This site asks a binder to hold on to a surface with two kinds of chemistry. One helix presents several alanines, which offer only small nonpolar patches, among polar and charged side chains that are costly to strip of water. Nearby loops add a proline, exposed backbone and more charges.

The target is 2-amino-4-hydroxy-6-hydroxymethyldihydropteridine diphosphokinase from Caldilinea sp., an enzyme of folate biosynthesis. All structures here are computed, and each change in binding reflects a model's assessment of the interface, not a measurement.

Target sequence: MEVLITLGSNIDRERNIQRALAELERHPRLRVLAVSPVYVTPALGADGQPSGQADFANAAVRAETDLEPAALRQALRAIESAMGRVRTEDKFAPRPIDLDLAFYGREIIETEGRSLPDPDVLRFAHVAVPLADVAGEWVHPQTGQTLAEIAAALTNQKVETIR

Starting 72-residue minibinder: GMEELLEILEEILEALGMEDDVDINGYIDDEDDADNPTIGFVAFDDELYVLIYLQKGKLYIYIWPQRPRARR

The two are predicted to dock like this:
Amino acid sequence: MEVLITLGSNIDRERNIQRALAELERHPRLRVLAVSPVYVTPALGADGQPSGQADFANAAVRAETDLEPAALRQALRAIESAMGRVRTEDKFAPRPIDLDLAFYGREIIETEGRSLPDPDVLRFAHVAVPLADVAGEWVHPQTGQTLAEIAAALTNQKVETIR
Amino acid sequence: GMEELLEILEEILEALGMEDDVDINGYIDDEDDADNPTIGFVAFDDELYVLIYLQKGKLYIYIWPQRPRARR
């Protein structure tokens, strides 16, 4: 099954995206087929403080796997943990990397709390643009648009963050 | 919880002969529902990769051979 995975980082972000790519490449049940460029997304509407840091770096991966969606999600959580899990119960601590399953083939899967395709694909350019780089020809099963068309419709959209 | 799952993992590692050179990482996944988090561990050495997690009262255990590394 071909799948699309999104990567995001807000701490040492380019390095942490490269580390996450290496972990995905090494996973015994994943074969990476394509990797997007790394994008930097500034904070929108956040006053007014240019930090010394961009808010997020984003990328996407197209991969092949024989894992079912639930097991694949857990494999991604395990990689996130290995990359920067501090042994703490503070779930508000910044994470070095976020890995999310965006597509599992073209399947529409609704599970408790997480839907596939990821609804954020239709909402945010920082999600859709990297996905279009690796799978622009993919037709979204719910809208009938290609990922390239979806990304094009979002390129002038600002993403607002609360700071 | 996490301690009970780790005890199960340690028994699996002992049965596999993976006791001394194993990297072990635990995690909690509460993105779906904080009331029903998934807890899990990854454990691996040069030969085997183990993923174990408890999700909604079910225990999942995966044991895979490591893949050969690509040439550099």
């Amino acid at each position: 099954m071909e799948v699309l995975i999104t990567l995001g980082s807000n701490i040492d972000r380019e390095r942490n995206i490269q580390r996450a790519l290496a972990e995905l490449e090494r996973h015994p049940r994943l074969r990476v087929l394509a990797v997007s460029p790394v994008y930097v997304t500034p904070a929108l509407g956040a006053d007014g403080q240019p930090s010394g840091q961009a808010d997020f770096a984003n990328a996407a991966v197209r991969a092949e796997t024989d894992l079912e969606p639930a097991a694949l999600r857990q494999a991604l959580r395990a990689i996130e943990s290995a990359m920067g899990r501090v042994r703490t119960e503070d779930k508000f601590a910044p994470r070095p990397i976020d890995l999310d399953l965006a597509f599992y083939g073209r399947e529409i899967i609704e599970t408790e709390g997480r839907s596939l395709p990821d609804p954020d694909v239709l909402r945010f350019a920082h999600v859709a643009v990297p996905l279009a780089d690796v799978a622009g020809e993919w037709v979204h099963p719910q809208t009938g648009q290609t990922l390239a068309e979806i990304a094009a419709a979002l390129t002038n959209q600002k993403v607002e963050t609360i700071r | 919880g996490m301690e009970e799952l780790l005890e199960i993992l340690e028994e699996i590692l002992e049965a596999l002969g993976m006791e001394d050179d194993v990297d072990i990482n635990g995690y909690i996944d509460d993105e779906d529902d904080a009331d029903n988090p998934t807890i899990g561990f990854v454990a691996f050495d040069d030969e085997l990769y183990v993923l174990i997690y408890l999700q909604k009262g079910k225990l999942y255990i995966y044991i895979w051979p490591q893949r050969p590394r690509a040439r550099r």

The binder lays a four-stranded sheet against the target helix that carries Ala71, Gln74, Arg77, Ala78, Ser81 and Ala82, and also reaches the target loop around Pro28. Each step alters the working design, the best one so far, and is compared with it.

## Step 1: D32R

The binder's Asp32 sits in a loop, grazing target Glu112, Gly113 and Arg114. Replacing it with arginine is predicted to be deleterious. The binder adopts a different pose, in which Arg32 only brushes target Thr88. A positive charge may be unwelcome near this arginine-rich part of the target, and the substitution is dropped.

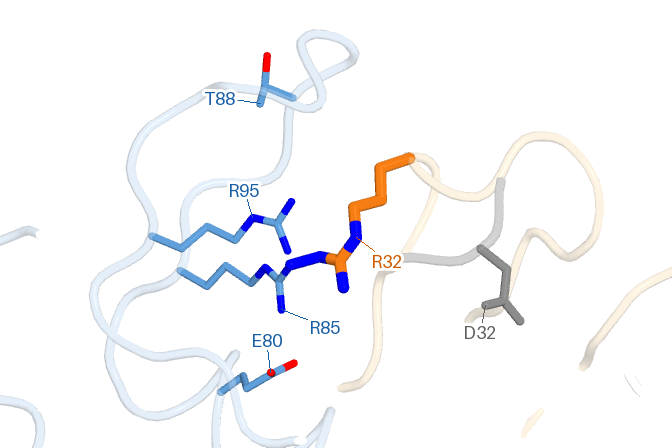
D32R near target Glu80, Arg85, Thr88 and Arg95, with the old binder laid onto the new pose, the old side chain gray, the new one orange and target residues blue. Here and below, any dashes link polar atoms that lie close in one sampled model; only those that persist from model to model count as bonds in the text.

## Step 2: Y27A

Tyr27, on the binder's first strand, hydrogen-bonds to target Gln74 and lies against Gln74, Arg77 and Ala78. With alanine here, the design ranks far worse, and the model cannot place it with confidence. A methyl group presumably replaces neither the ring's coverage of the helix nor its polar contact. Tyr27 stays.

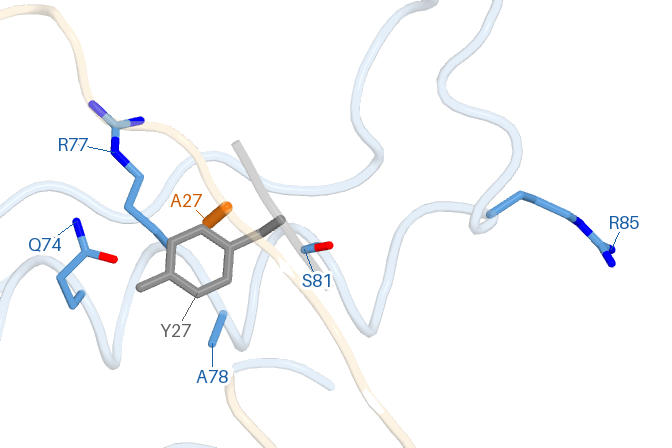
Y27A with target Gln74, Arg77, Ala78, Ser81 and Arg85.

## Step 3: E31H and Q66R

Both positions are in binder loops. Glu31 forms salt bridges with target Arg77, Arg95 and Arg114, though it also lies near the acidic Glu80 and Asp100. Gln66 skims target Pro28.

The pair comes out behind in the prediction and is discarded. His31 hydrogen-bonds to Arg77 and rests against Arg114, but the salt bridges are gone, while Arg66 brings a like charge near target Arg26. Either change could account for the loss.

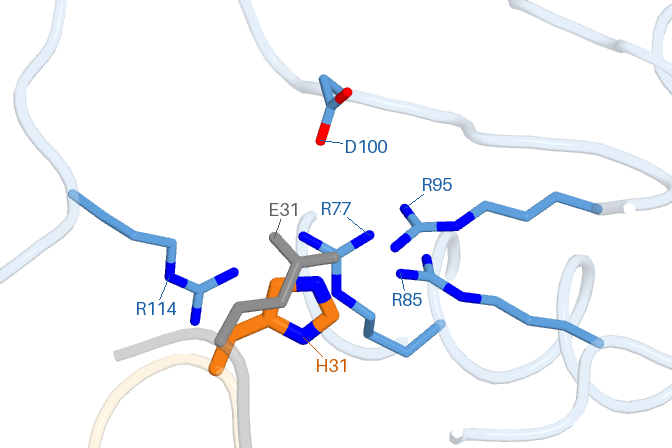
E31H among target Arg77, Arg85, Arg95, Asp100 and Arg114.

## Step 4: D32A

The binder's Asp32, in light contact with target Glu112 through Arg114, now becomes alanine. This is predicted to be neutral and is not kept. Ala32 rests against Glu112. The acid appears dispensable, so the setback in step 1 probably came from adding arginine rather than losing aspartate.

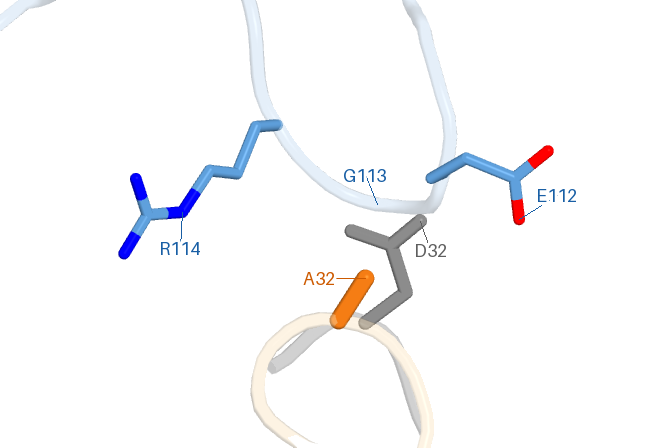
D32A beside target Glu112, Gly113 and Arg114.

## Step 5: R69K

Arg69, in a loop near the binder's C-terminus, has no lasting contact with the target. The lysine variant ranks about the same. Lys69 also stays clear of the interface and preserves the charge, so little seems to be at stake. Arg69 remains.

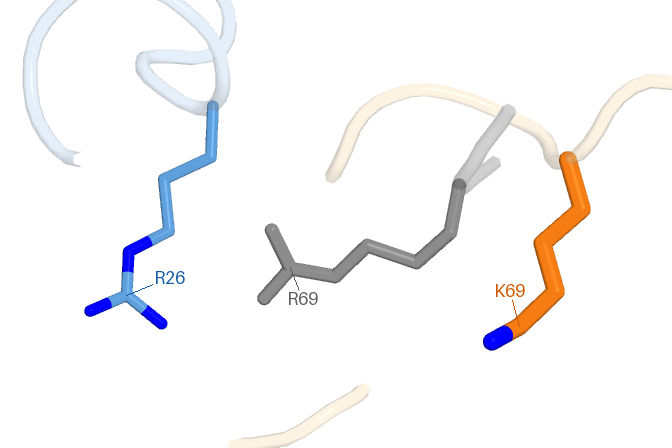
R69K with target Arg26.

## Step 6: Y62F

On the binder's fourth strand, Tyr62 leans on target Ala71. Removing its hydroxyl leaves the modelled interface about as good as before. Phe62 makes the same contact, suggesting that the ring is what meets this nonpolar patch. The working design keeps tyrosine.

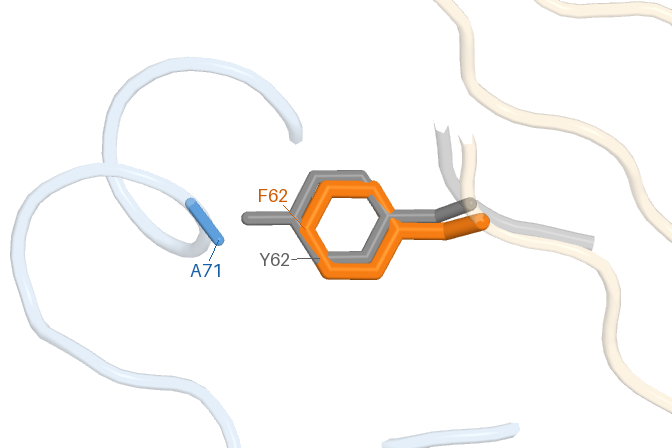
Y62F next to target Ala71.

## Step 7: Y53T

Tyr53, on the binder's third strand, rests against target Gln74. With threonine in its place, the binder is less likely to bind, by the model. Thr53 only just reaches Gln74, and its short, branched side chain probably leaves a gap. The substitution is set aside.

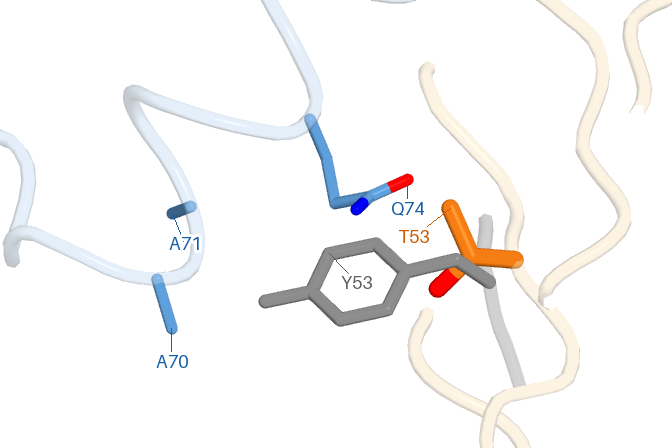
Y53T facing target Ala70, Ala71 and Gln74.

## Step 8: D29E and Q55M

The binder's Asp29, on the first strand, hydrogen-bonds to target Gln74 and lies against Arg77. Gln55, on the third, grazes target Ala70 and Gln74.

The modelled interface deteriorates, and neither substitution is kept. Glu29 still meets Arg77 but loses the hydrogen bond, and Met55 brushes only Ala70. Elsewhere, binder Tyr53 gains contact with Ala71 and binder Glu31 is no longer close to Glu80. The longer acid may misplace its carboxylate, but its effect cannot be separated from the methionine's.

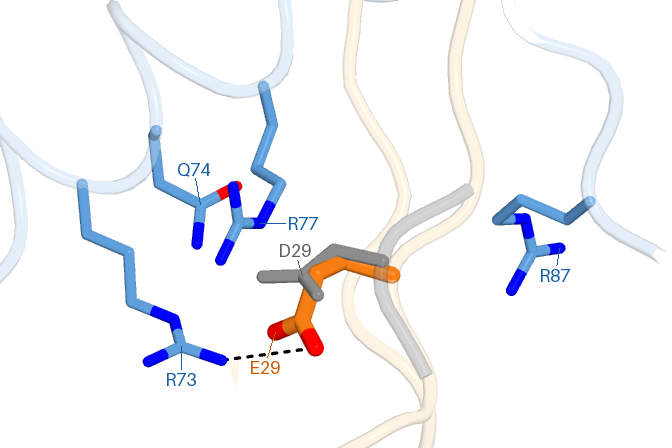
D29E with target Arg73, Gln74, Arg77 and Arg87.

## Step 9: Y27W

The binder's Tyr27, which hydrogen-bonds to target Gln74 and covers Arg77 and Ala78, is exchanged for tryptophan. The substitution is predicted to be beneficial and enters the working design.

Trp27 preserves those interactions and extends to Ser81. Around it, binder Asn25 also meets Ser81, Tyr49 hydrogen-bonds to target His27, Tyr53 reaches Ala71, and Glu31 is no longer near Glu80. The larger indole likely covers more helix while still offering a hydrogen-bond donor, and may help seat the whole sheet.

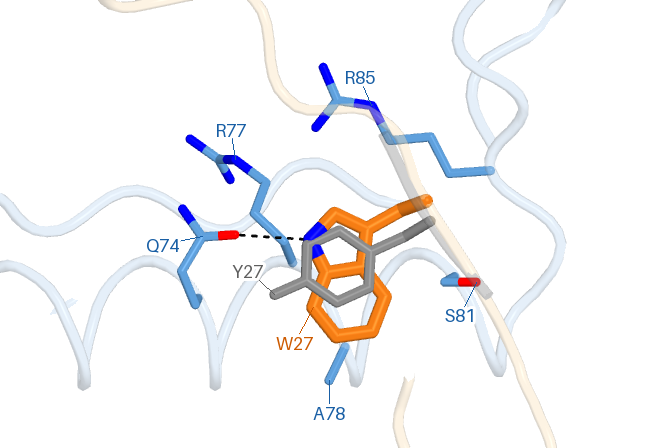
Y27W over target Gln74, Arg77, Ala78, Ser81 and Arg85.

## Step 10: L51G

Leu51, on the binder's third strand, makes only glancing contact with target Ala71, Gln74, Ala75 and Ala78. The glycine variant ranks far worse and yields no reliable pose, so leucine stays. Such light contacts hardly explain so large a loss. Leucine may fill space between the larger side chains, and glycine, a poor strand former, may also weaken the sheet.

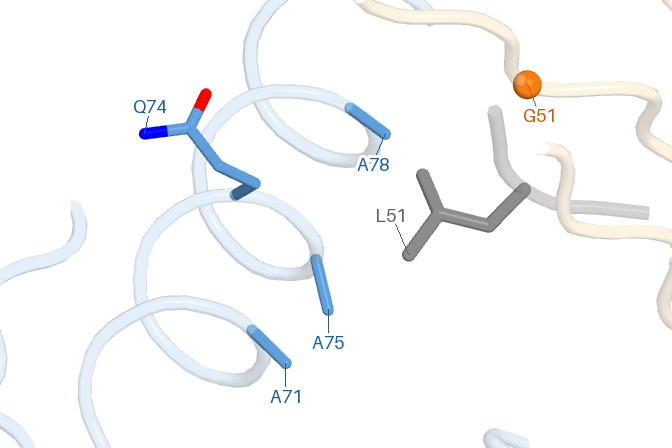
L51G opposite target Ala71, Gln74, Ala75 and Ala78.

## Step 11: R67K

In the working design, the binder's loop residue Arg67 touches target Pro28 and hydrogen-bonds to the backbone of Leu30. Lysine comes out ahead in the prediction and is carried forward.

Lys67 hydrogen-bonds to the backbone of target Glu25, His27 and Leu30, and lies along Arg26, His27 and Pro28. Its compact ammonium group may fit these carbonyls, at the end of a helix, better than a flat guanidinium does. Arginine made the same bonds in the starting design, however, so the advantage may depend on the surrounding interface.

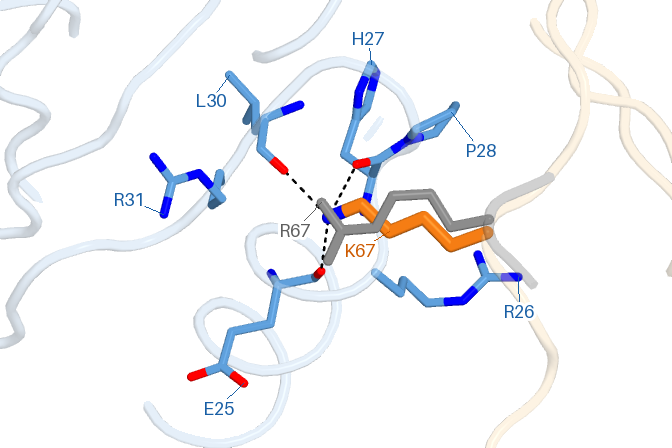
R67K with target Glu25, Arg26, His27, Pro28 and Leu30.

## Step 12: Y53D

The binder's Tyr53 now contacts both Ala71 and Gln74 of the target. Aspartate here is predicted to be strongly deleterious, and no dependable pose emerges. Like threonine, it gives up the ring, and it would also put a charge against a partly nonpolar surface, which may explain the heavier penalty. Tyr53 is retained.

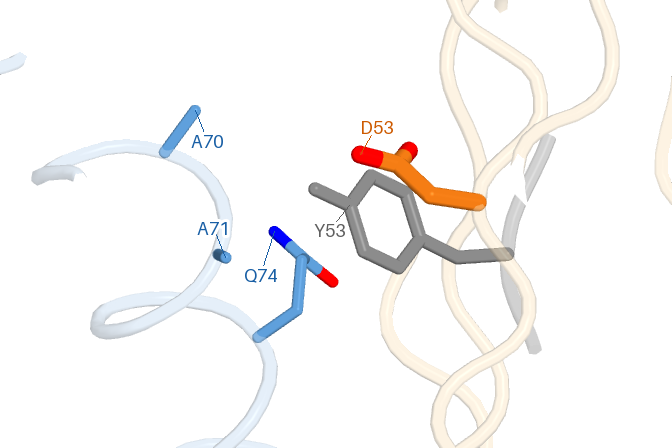
Y53D near target Ala70, Ala71 and Gln74, with the variant laid onto the earlier design's pose.

## Step 13: P65V

Pro65, on the binder's fourth strand, skims target Pro28. Changing it to valine makes no clear difference to the ranking. Val65 has the same marginal contact, so the interface seems not to depend on proline's rigidity here. The working design is unchanged.

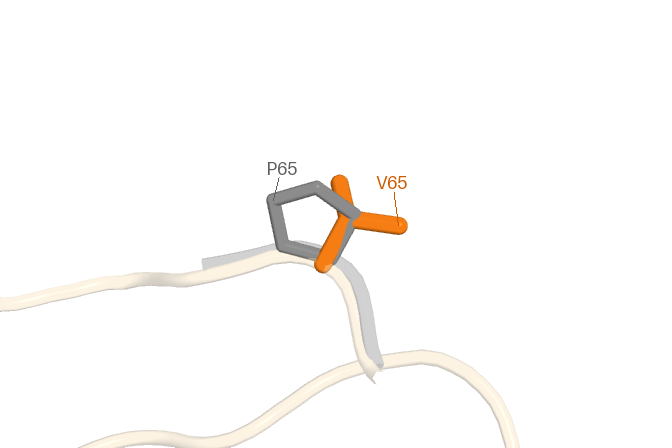
P65V, with no target residue close enough to be drawn.

## Step 14: G26H and F44R

The binder's Gly26, on the first strand, makes a backbone hydrogen bond to target Ser81. Phe44, on the second, grazes target Arg26.

The modelled interface improves, and both substitutions join the working design. His26 keeps the backbone bond. Arg44 forms a salt bridge with target Glu23, despite the like charge of Arg26 nearby. That bridge is a plausible reason, but replacing glycine could also steady the first strand, and neither substitution is tested alone.

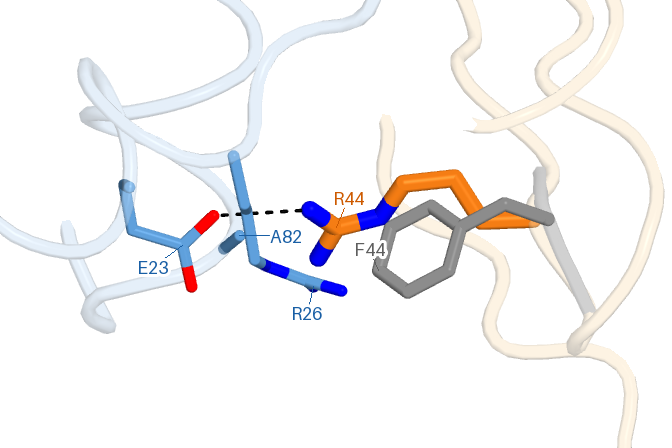
F44R with target Glu23, Arg26 and Ala82.

## Step 15: Y53F

The binder's Tyr53, lying against target Ala71 and Gln74, loses its hydroxyl. The result is neutral in the prediction, and tyrosine stays. Phe53 maintains both contacts. Together with the threonine and aspartate variants, this points to the aromatic ring as the useful feature.

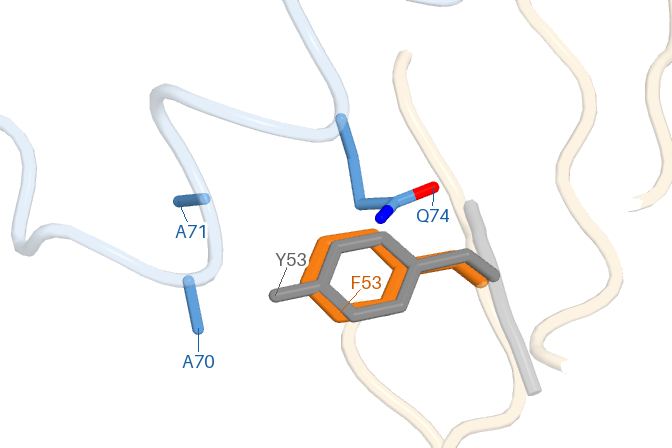
Y53F facing target Ala70, Ala71 and Gln74.

## Step 16: Y62F

The binder's Tyr62 still rests on target Ala71, and phenylalanine is tried in the present working design. Again it ranks about the same and is not adopted. Phe62 keeps the contact, so the hydroxyl looks unnecessary in both backgrounds.

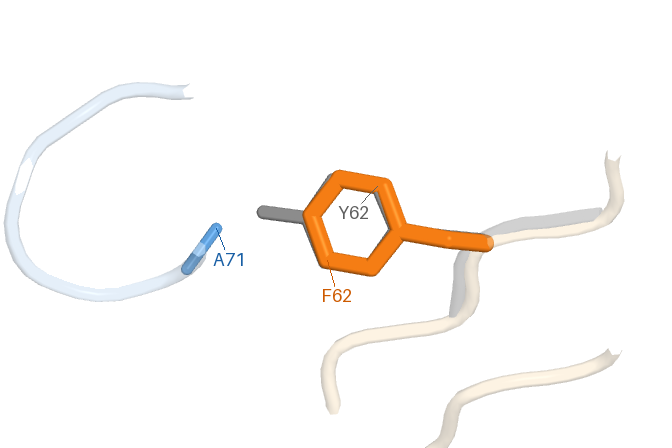
Y62F beside target Ala71.

## Step 17: W27Y

The binder's Trp27 hydrogen-bonds to target Gln74 and stretches across Arg77, Ala78 and Ser81. Returning to tyrosine makes the design far less likely to bind, by the model, so tryptophan remains.

Tyr27 keeps the hydrogen bond but falls short of Ser81. Binder Asn25 also loses Ser81 and Tyr53 loses Ala71, and a new salt bridge from binder Asp32 to target Arg114 does not compensate. This undoes several gains of step 9, supporting the idea that the indole helps seat its neighbors.

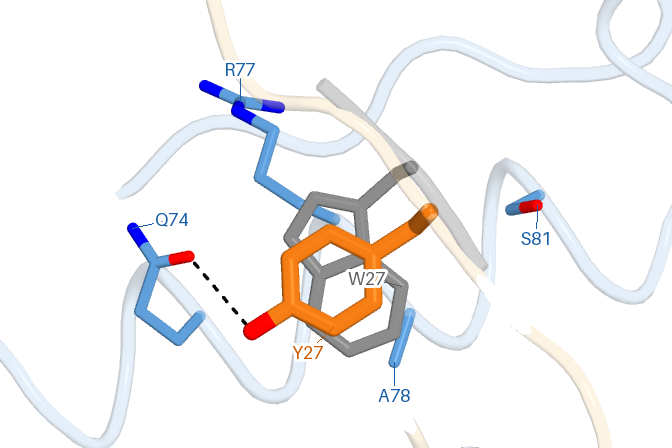
W27Y over target Gln74, Arg77, Ala78 and Ser81.

## What the target asks of a binder

The best design overall carries G26H, Y27W, F44R and R67K. It ranks far better than the starting design, and its interface is predicted with confidence.

Final binder: GMEELLEILEEILEALGMEDDVDINHWIDDEDDADNPTIGFVARDDELYVLIYLQKGKLYIYIWPQKPRARR

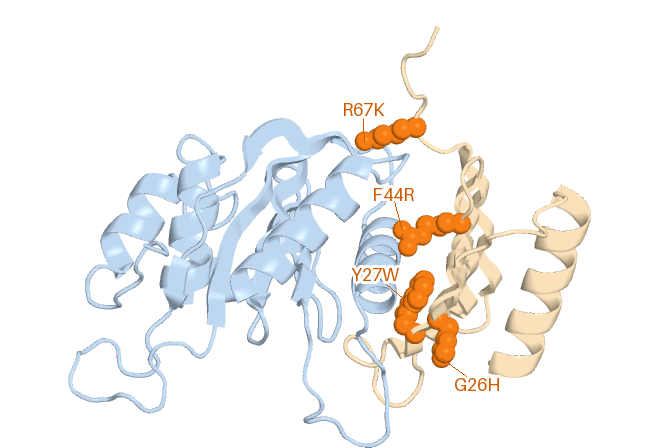
The whole final complex, with the target pale blue, the binder pale orange and side chains that differ from the start as orange spheres.

The predictions favor large side chains over the target's alanine-rich helix. Binder position 27 does best with tryptophan, which spans Gln74 to Ser81 and hydrogen-bonds to Gln74. Position 53 wants an aromatic ring against Ala71 and Gln74, and tyrosine and phenylalanine serve equally there and at position 62. Leu51 is worth keeping despite its light contacts. Binder Tyr49 and Trp64 cover target His27 and Pro28, though neither was varied.

Around this center, the model prefers lysine at binder position 67, facing the backbone of target Glu25, His27 and Leu30. On evidence from paired substitutions only, it also favors Asp29 and Glu31 toward target Arg77 and Arg114, and His26 together with Arg44, which pairs with target Glu23. Binder positions 65 and 69 tolerate the changes tried.

The predictions argue against shrinking the side chains at binder positions 27, 51 and 53, placing an acid at 53, or bringing arginine to position 32 near the target's own arginines.